Interface mutations in a minibinder modelled against a bacterial Rieske domain

The starting design was an 87-residue helical minibinder that lay with its first and third helices against a bacterial Rieske domain-containing protein. All structures here were computed, and every judgment about binding came from a prediction of the interface, not from an experiment.

Target sequence: MADWVKVSEVGELAPGEKKQIDLDGIEVALFNVEGEYFCIEDICTHDGAPLCHGRFSGDEITCPRHGARFSVKTGAALCMPAVEPTETYPVKVEGTDIMIEIDL

Starting binder sequence: NNGLTPKRVRYLWKKMMYEVLGIFASDILMAPEEEEPYRLRERYGEILRERTREIVAPEDFDDYLREALEKQQRRFELYKEVWRELQ

Computed backbone of the complex, before any changes:
Amino acid sequence: MADWVKVSEVGELAPGEKKQIDLDGIEVALFNVEGEYFCIEDICTHDGAPLCHGRFSGDEITCPRHGARFSVKTGAALCMPAVEPTETYPVKVEGTDIMIEIDL
Amino acid sequence: NNGLTPKRVRYLWKKMMYEVLGIFASDILMAPEEEEPYRLRERYGEILRERTREIVAPEDFDDYLREALEKQQRRFELYKEVWRELQ
């Protein structure tokens, strides 16, 4: 059943920063884009590489293995060799808690 | 059965599916038209079954495999389209 899960706190992630979070063996990546938070599943849809280890610039993450780019806002694959989007999770802030909605 | 929640099963499957798809990515581009797509699909399925034996129950595997084969086919079509445009 999907629920809101705390993954970070506001003070822990500055604009332009990213953070890999392990939720019971499911890895997600949290991004701060100019004060807004976005979360995607940490899987490159080209070859399964963890996206969070790549370069984060603007609202795009570049897979470290073969350079496929993804929107951190929508999960969309923006260039080859990736074709499929990565999964995204809704994010909300309650007080200082950054929460995502995920079915664990 | 194996103690994994449905989300955890889905996550591990997806990660393995894309890893195997990635192994065959250049083979998809270089394949001769008829035989290589057929052979790649069969071999892709064999590898996925073996690698996911402890993740996906045997009775569920055909549904997961159908998803994987659809993604492989879509990737094949898009890579070939891009390849033709570069000629």
């Amino acid at each position: 059943m999907a629920d809101w899960v705390k993954v970070s706190e506001v003070g822990e992630l500055a604009p332009g920063e990213k953070k890999q979070i392990d939720l019971d063996g499911i890895e997600v990546a949290l991004f701060n884009v100019e004060g807004e938070y976005f979360c995607i599943e940490d899987i490159c849809t080209h070859d399964g590489a963890p996206l969070c280890h790549g370069r984060f610039s603007g609202d795009e993450i570049t897979c470290p293995r073969h350079g496929a780019r993804f929107s951190v806002k929508t999960g969309a694959a923006l260039c080859m060799p990736a074709v499929e989007p990565t999964e995204t999770y809704p994010v909300k802030v309650e007080g200082t808690d950054i929460m995502i909605e995920i079915d664990l | 059965n194996n103690g994994l929640t449905p989300k955890r099963v889905r996550y591990l499957w997806k990660k393995m599916m894309y890893e195997v798809l990635g192994i065959f990515a250049s083979d998809i581009l270089m394949a001769p038209e008829e035989e290589e797509p057929y052979r790649l699909r069969e071999r892709y399925g064999e590898i996925l079954r073996e690698r996911t034996r402890e993740i996906v129950a045997p009775e569920d595997f055909d549904d997961y495999l159908r998803e994987a084969l659809e993604k492989q086919q879509r990737r094949f079509e898009l890579y070939k389209e891009v390849w033709r445009e570069l000629q």

On binder helix 1, Lys7, Tyr11 and Lys14 faced a patch where the target's Ile26 and Ile43 lay beside its acidic Glu41 and Glu87. Farther along, binder Lys15 and Tyr18 met the target loop spanning Thr45 to Gly48. From helix 3, Arg75 reached the same loop, while Lys71, Arg74, Leu78 and Tyr79 lined a second target loop, Met80 to Glu84. Each round's variant was built from, and compared with, the best design so far, called the incumbent.

Round 1 tested Y18L, replacing a tyrosine that rested against the target's Thr45, Asp47 and Glu84. Predicted affinity decreased. Leucine kept Thr45 and Asp47 but missed Glu84, and binder Lys14 and Lys15 lost their respective links to target Glu87 and Gly48. The shorter side chain probably could not span both loops.

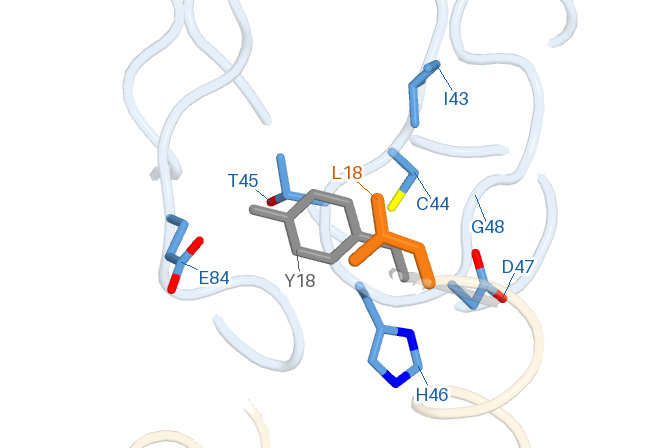
Y18L is shown beside target Thr45, Asp47 and Glu84, with the old side chain gray, the new one orange and target residues blue. Dashes in these pictures mark polar contacts in a single prediction; the text counts only contacts that most of the models share.

In round 2, Y79L changed a helix 3 tyrosine that lay against target Met80 and Pro81 and hydrogen-bonded to the Pro81 backbone. The variant came out behind in the prediction. Leu79 made no lasting contact, and binder Lys71 and Arg74 lost their salt bridges to target Glu84, suggesting that the ring had helped seat this helix.

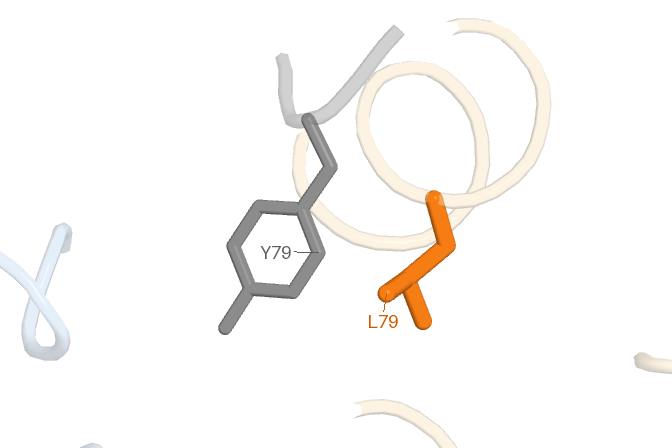
Y79L is shown with the old binder overlaid on the new pose and no target residue near enough to draw.

Round 3 introduced E19Q at a glutamate that only grazed target Asp47 and Gly48. The prediction was essentially unchanged. Glutamine stayed just as peripheral, so removing a negative charge near Asp47 brought no evident benefit.

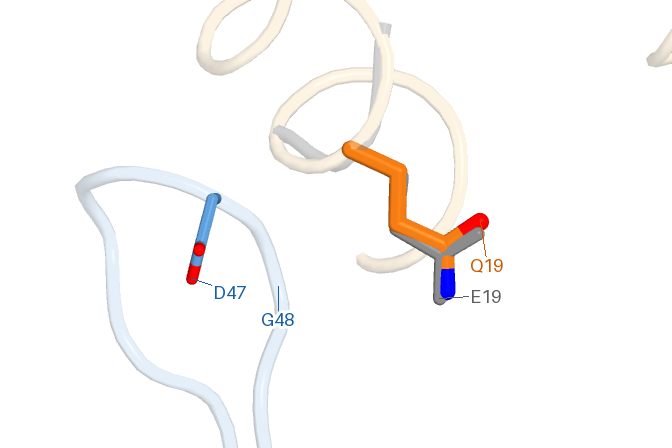
E19Q is shown near target Asp47 and Gly48.

The round 4 mutation, Y11H, replaced a ring that covered target Ile26, Glu41 and Ile43 and hydrogen-bonded to the backbone of Glu27. Predicted affinity held level. Histidine preserved those contacts and added a hydrogen bond to Glu41, while binder Lys15 moved from target Gly48 to a salt bridge with Glu27. The new polar contacts gave no net advantage.

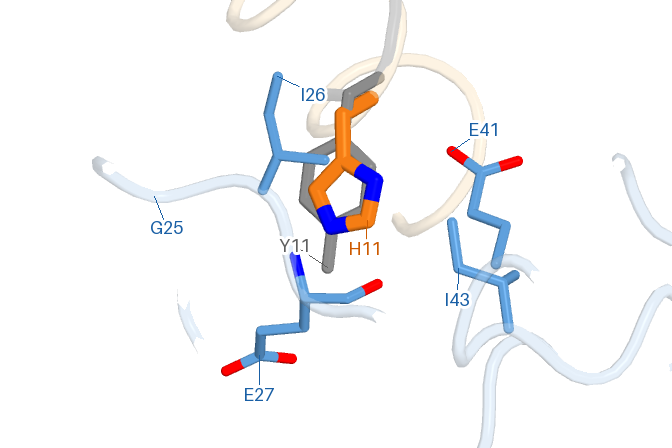
Y11H is shown among target Ile26, Glu27, Glu41 and Ile43.

Round 5 made Y79F, removing the hydroxyl from the tyrosine at target Met80 and Pro81. This variant tied with the incumbent in the prediction. Phenylalanine lost the backbone hydrogen bond but still lay against both residues. Taken with Y79L, this implied that the aromatic ring mattered more than its hydroxyl, consistent with the way flat rings pack against proline and methionine.

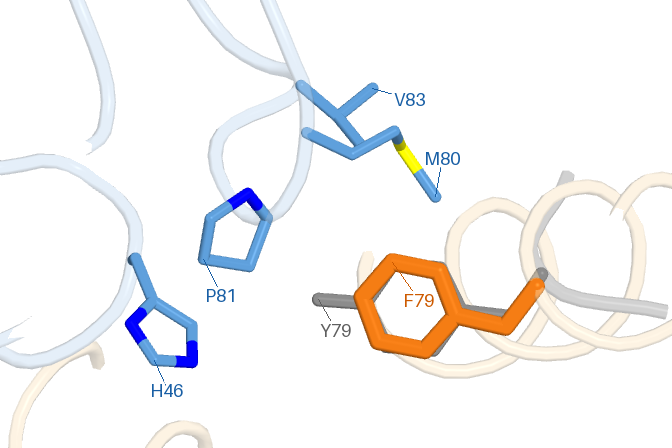
Y79F is shown with target Met80, Pro81 and Val83.

In round 6, K15E reversed the charge of a lysine hydrogen-bonded to the backbone of target Gly48. There was neither a predicted gain nor a loss, and the starting design remained the incumbent. Glu15 only brushed target Ile43 and Gly48, so the lysine's hydrogen bond appeared dispensable.

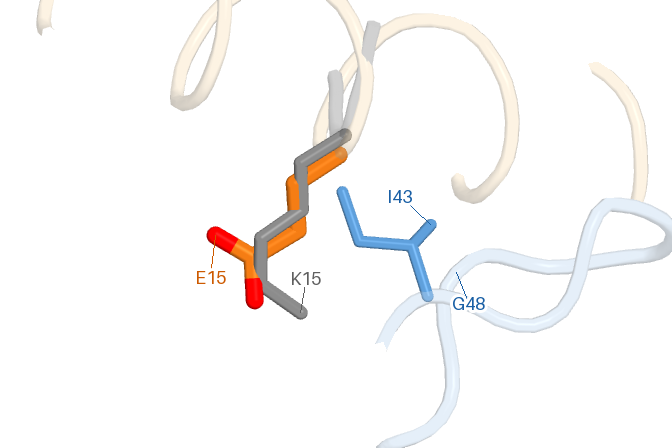
K15E is shown next to target Ile43 and Gly48.

Round 7 tested K14R, at a lysine that touched target Glu41 and Ile43 and formed salt bridges with Glu41 and Glu87. Predicted affinity increased, and the variant became the incumbent. Arginine kept both bridges and leaned against Glu87, which also gained a salt bridge from binder Arg10. The broad guanidinium group may have suited the paired carboxylates in this setting, although the added Arg10 contact could also have contributed.

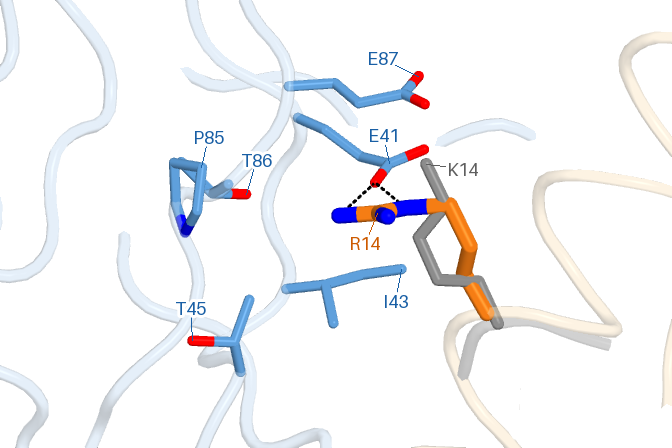
K14R is shown with target Glu41, Ile43 and Glu87.

Round 8 combined R14I, Y18L and R74V. Binder Arg14 had bridged target Glu41 and Glu87, Tyr18 had touched target Thr45 and Glu84, and Arg74 had lain on target Val83 while pairing with Glu84. The predicted loss was large. Ile14 reached only Ile43, Leu18 met Thr45, Asp47 and Gly48, and Val74 had no stable partner. Removing salt bridges from an acidic surface plausibly added to the cost already seen for Y18L, but the shares could not be separated.

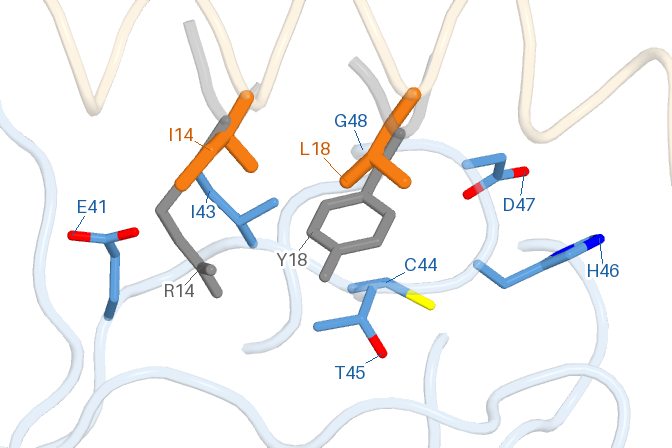
Y18L and R14I are shown against target Glu41, Ile43, Thr45, Asp47 and Gly48.

In round 9, K15M replaced the lysine bonded to the backbone of target Gly48. The variant was expected to bind about as well as the incumbent and was not retained. Methionine traded the hydrogen bond for nonpolar contact with target Ile43, further evidence of a permissive position.

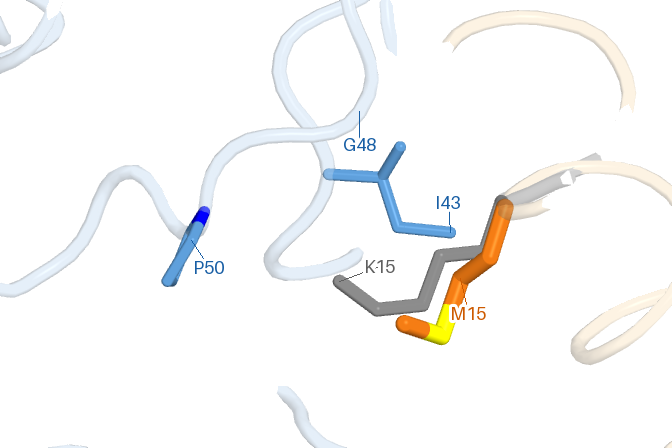
K15M is shown near target Ile43, Gly48 and Pro50.

Round 10 brought together Y11E, G22N and R75S. Binder Tyr11 had covered target Ile26, Glu27, Glu41 and Ile43, and Gly22 had skimmed target His46 and Asp47. Binder Arg75 had rested on His46 and hydrogen-bonded to the backbones of Thr45 and His46. The variant came out far behind in the prediction. It could not be placed reliably on the target, so no new contacts could be read. An acid among acids, crowding where glycine had been and loss of the arginine's hydrogen bonds were all possible causes, none of them isolated.

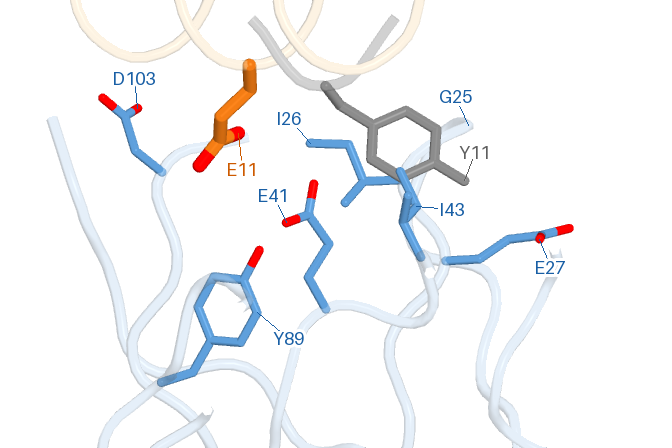
Y11E is shown with target Ile26, Glu27, Glu41 and Ile43.

Round 11 made K7A, trimming a lysine that touched target Ile26, Tyr89, Ile102 and Asp103, hydrogen-bonded to Tyr89 and paired with Glu87. The result was expected to be a stronger binder, and K7A joined K14R in the incumbent. Alanine sat against target Asp103 and Leu104, while binder Lys15 and Tyr79 gained contact with target Ile43 and Pro81, respectively. Binder Arg10 and Arg14 lost their bridges to Glu87. The contacts did not readily explain the result, though a small side chain may have let the helix settle more comfortably.

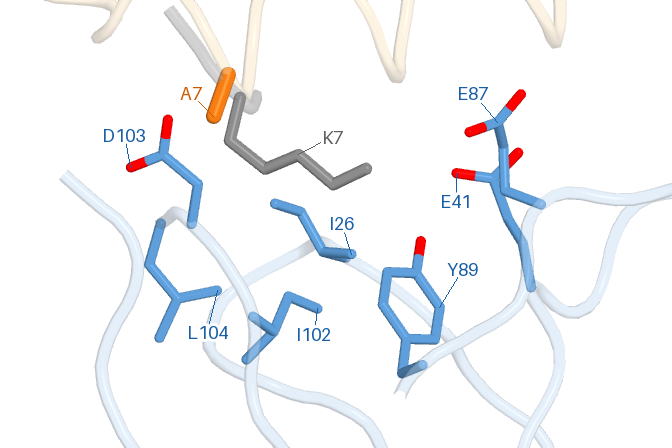
K7A is shown among target Ile26, Glu87, Tyr89, Asp103 and Leu104.

Round 12 combined R8Q, R14K and L78V. Binder Arg8 had touched target Asp24 and Ile26, holding Asp24 by a salt bridge and a backbone hydrogen bond. Arg14 had paired with target Glu41 and leaned on Glu87, and Leu78 had touched target Val83. The variant came out ahead in the prediction, and all three mutations were carried forward. Gln8 kept the backbone bond and the Ile26 contact, the restored Lys14 bridged both glutamates, and Val78 met target Met80 as well as Val83. The recovered Glu87 bridge or the wider nonpolar contact may have helped, but no single mutation could be credited.

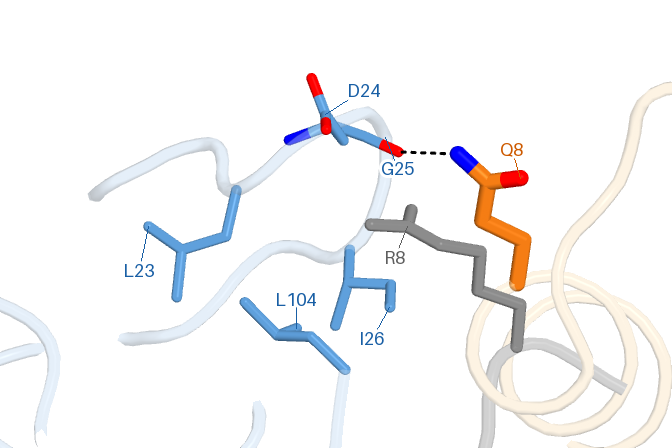
R8Q is shown beside target Asp24, Gly25 and Ile26.

In round 13, Y11V removed the ring that spread over target Gly25, Ile26, Glu27, Glu41 and Ile43. Predicted affinity barely moved, and the incumbent kept its tyrosine. Valine touched only Ile26, but binder Ala7 also reached that residue and Lys15 formed a salt bridge with target Glu27. These adjustments may have compensated, or the ring may have contributed less than its footprint suggested.

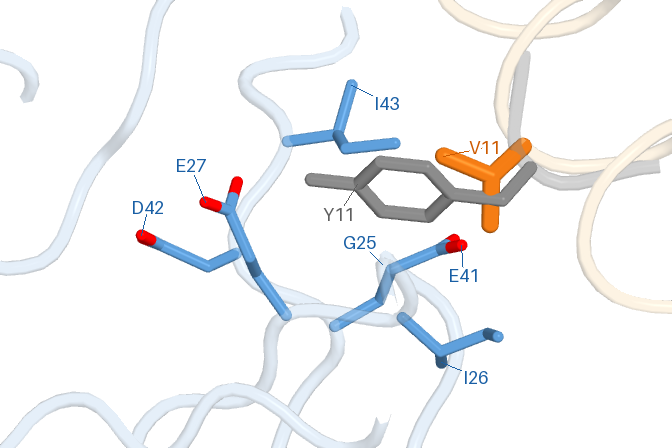
Y11V is shown against target Gly25, Ile26, Glu27, Glu41 and Ile43.

Round 14 tested Y18R, K71Y and V78L together. Binder Tyr18 had spanned target Thr45, Asp47 and Glu84, Lys71 had touched Glu84, and Val78 had sat on target Met80 and Val83. The combination was expected to be a weaker binder. Arg18 nevertheless kept the tyrosine's partners and added contact with target Ile43, a hydrogen bond to the Thr45 backbone and a salt bridge to Glu84. Tyr71 and Leu78 retained their predecessors' partners, so the contacts offered no clear explanation.

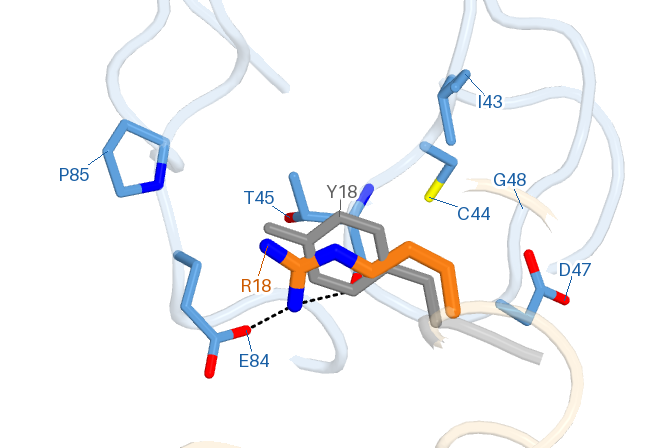
Y18R is shown with target Ile43, Thr45, Asp47 and Glu84.

Round 15 applied K71Y alone to the lysine lying against target Glu84. The prediction showed no appreciable change, and the incumbent stood. Tyrosine made the same contact and disturbed nothing else. This pointed to Y18R, V78L or an interaction among the mutations as the source of the previous round's predicted loss.

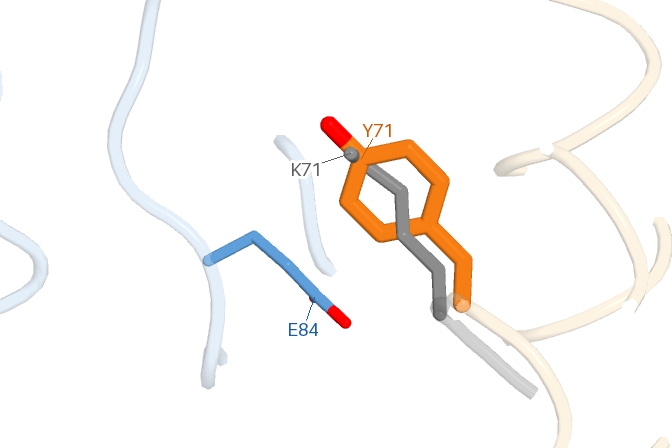
K71Y is shown beside target Glu84.

In round 16, K14H replaced the lysine that bridged target Glu41 and Glu87. The variant drew even in the prediction and was not adopted. Histidine touched both glutamates and hydrogen-bonded to Glu41, while binder Arg10 took up a salt bridge to Glu87. A hydrogen-bond donor apparently sufficed here, perhaps because a neighbor supplied the charge.

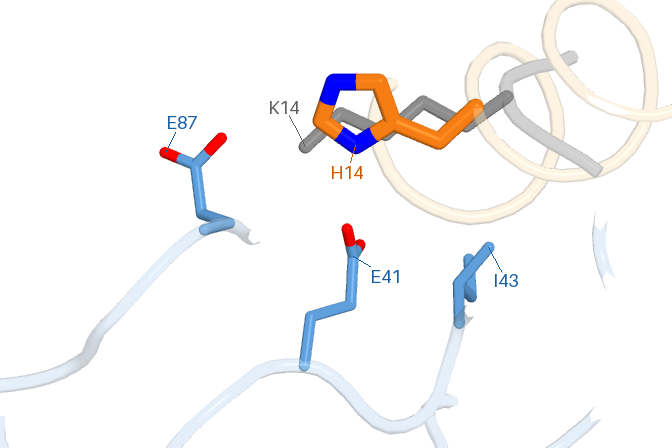
K14H is shown near target Glu41, Ile43 and Glu87.

Round 17 introduced P37Q in helix 2, at a proline with no persistent target contact. Predicted affinity stayed about the same. Glutamine did not engage the target either, as was reasonable for a position outside the interface.

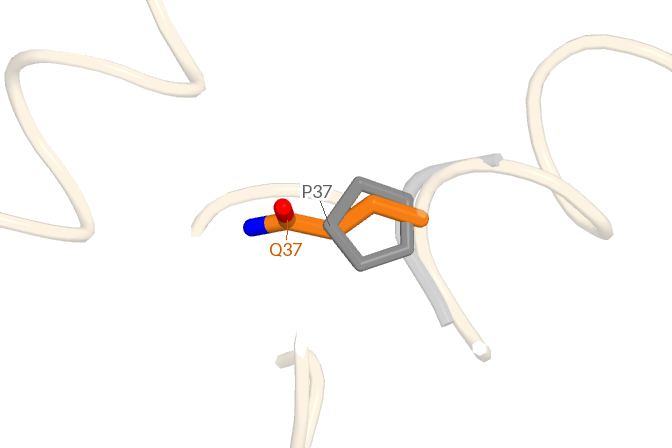
P37Q is shown with no target residue close enough to draw.

Round 18 made Y18N at the tyrosine spanning target Thr45, Asp47 and Glu84. The outcome was a predicted loss. Like leucine, asparagine kept Thr45 and Asp47 but fell short of Glu84. Binder Arg74 also left target Val83, and Arg75 lost its hydrogen bond to the target's His46 backbone. Since shorter polar and nonpolar replacements had both fallen behind, the ring's reach and shape probably mattered more than polarity.

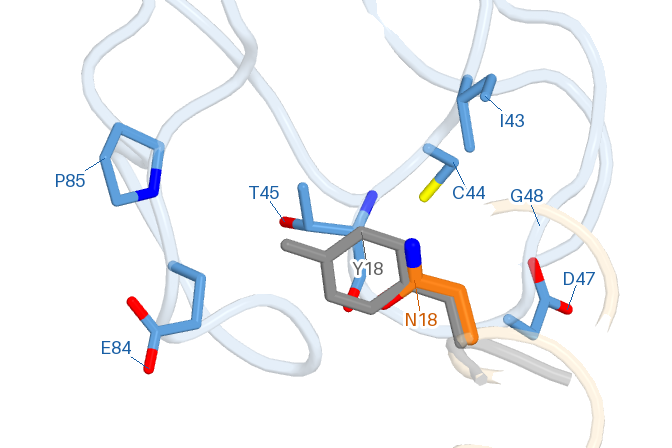
Y18N is shown among target Thr45, Asp47 and Glu84.

The best design overall was the round 12 variant, which differed from the start by K7A, R8Q and L78V, position 14 having returned to lysine. It came out far ahead of the starting design in the prediction, and its interface was modelled with confidence.

Final binder sequence: NNGLTPAQVRYLWKKMMYEVLGIFASDILMAPEEEEPYRLRERYGEILRERTREIVAPEDFDDYLREALEKQQRRFEVYKEVWRELQ

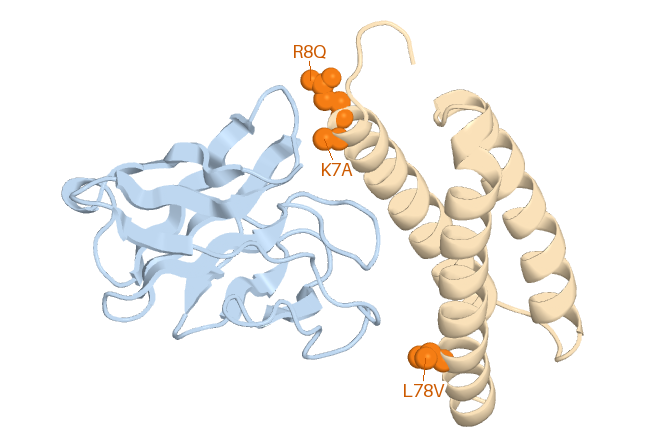
The final complex is shown with the target pale blue, the binder pale orange and the side chains that differ from the start as orange spheres.

Against this target, the predictions favored two aromatic anchors on the binder: tyrosine at position 18, reaching from target Thr45 and Asp47 to Glu84, and tyrosine or phenylalanine at 79, lying on target Met80 and Pro81. They also favored alanine over lysine at binder position 7, and a basic or hydrogen-bond-donating side chain at 14, facing target Glu41 and Glu87. Binder Gln8 at the target's Asp24 backbone and Val78 on its Met80 and Val83 were supported only as part of a combination. Binder Gly22 and Arg75 hydrogen-bonded to the target backbone around His46 in the final model, though neither was varied alone.

Binder positions 11, 15, 19, 37 and 71 tolerated the single mutations tried. The predictions disfavored shorter side chains at 18, loss of the ring at 79, and the combinations R14I/Y18L/R74V, Y11E/G22N/R75S and, less severely, Y18R/K71Y/V78L. Although the target surface was acidic, extra positive charge did not reliably raise predicted affinity, and the designs that ranked highest kept both aromatic anchors in place with a small residue at position 7.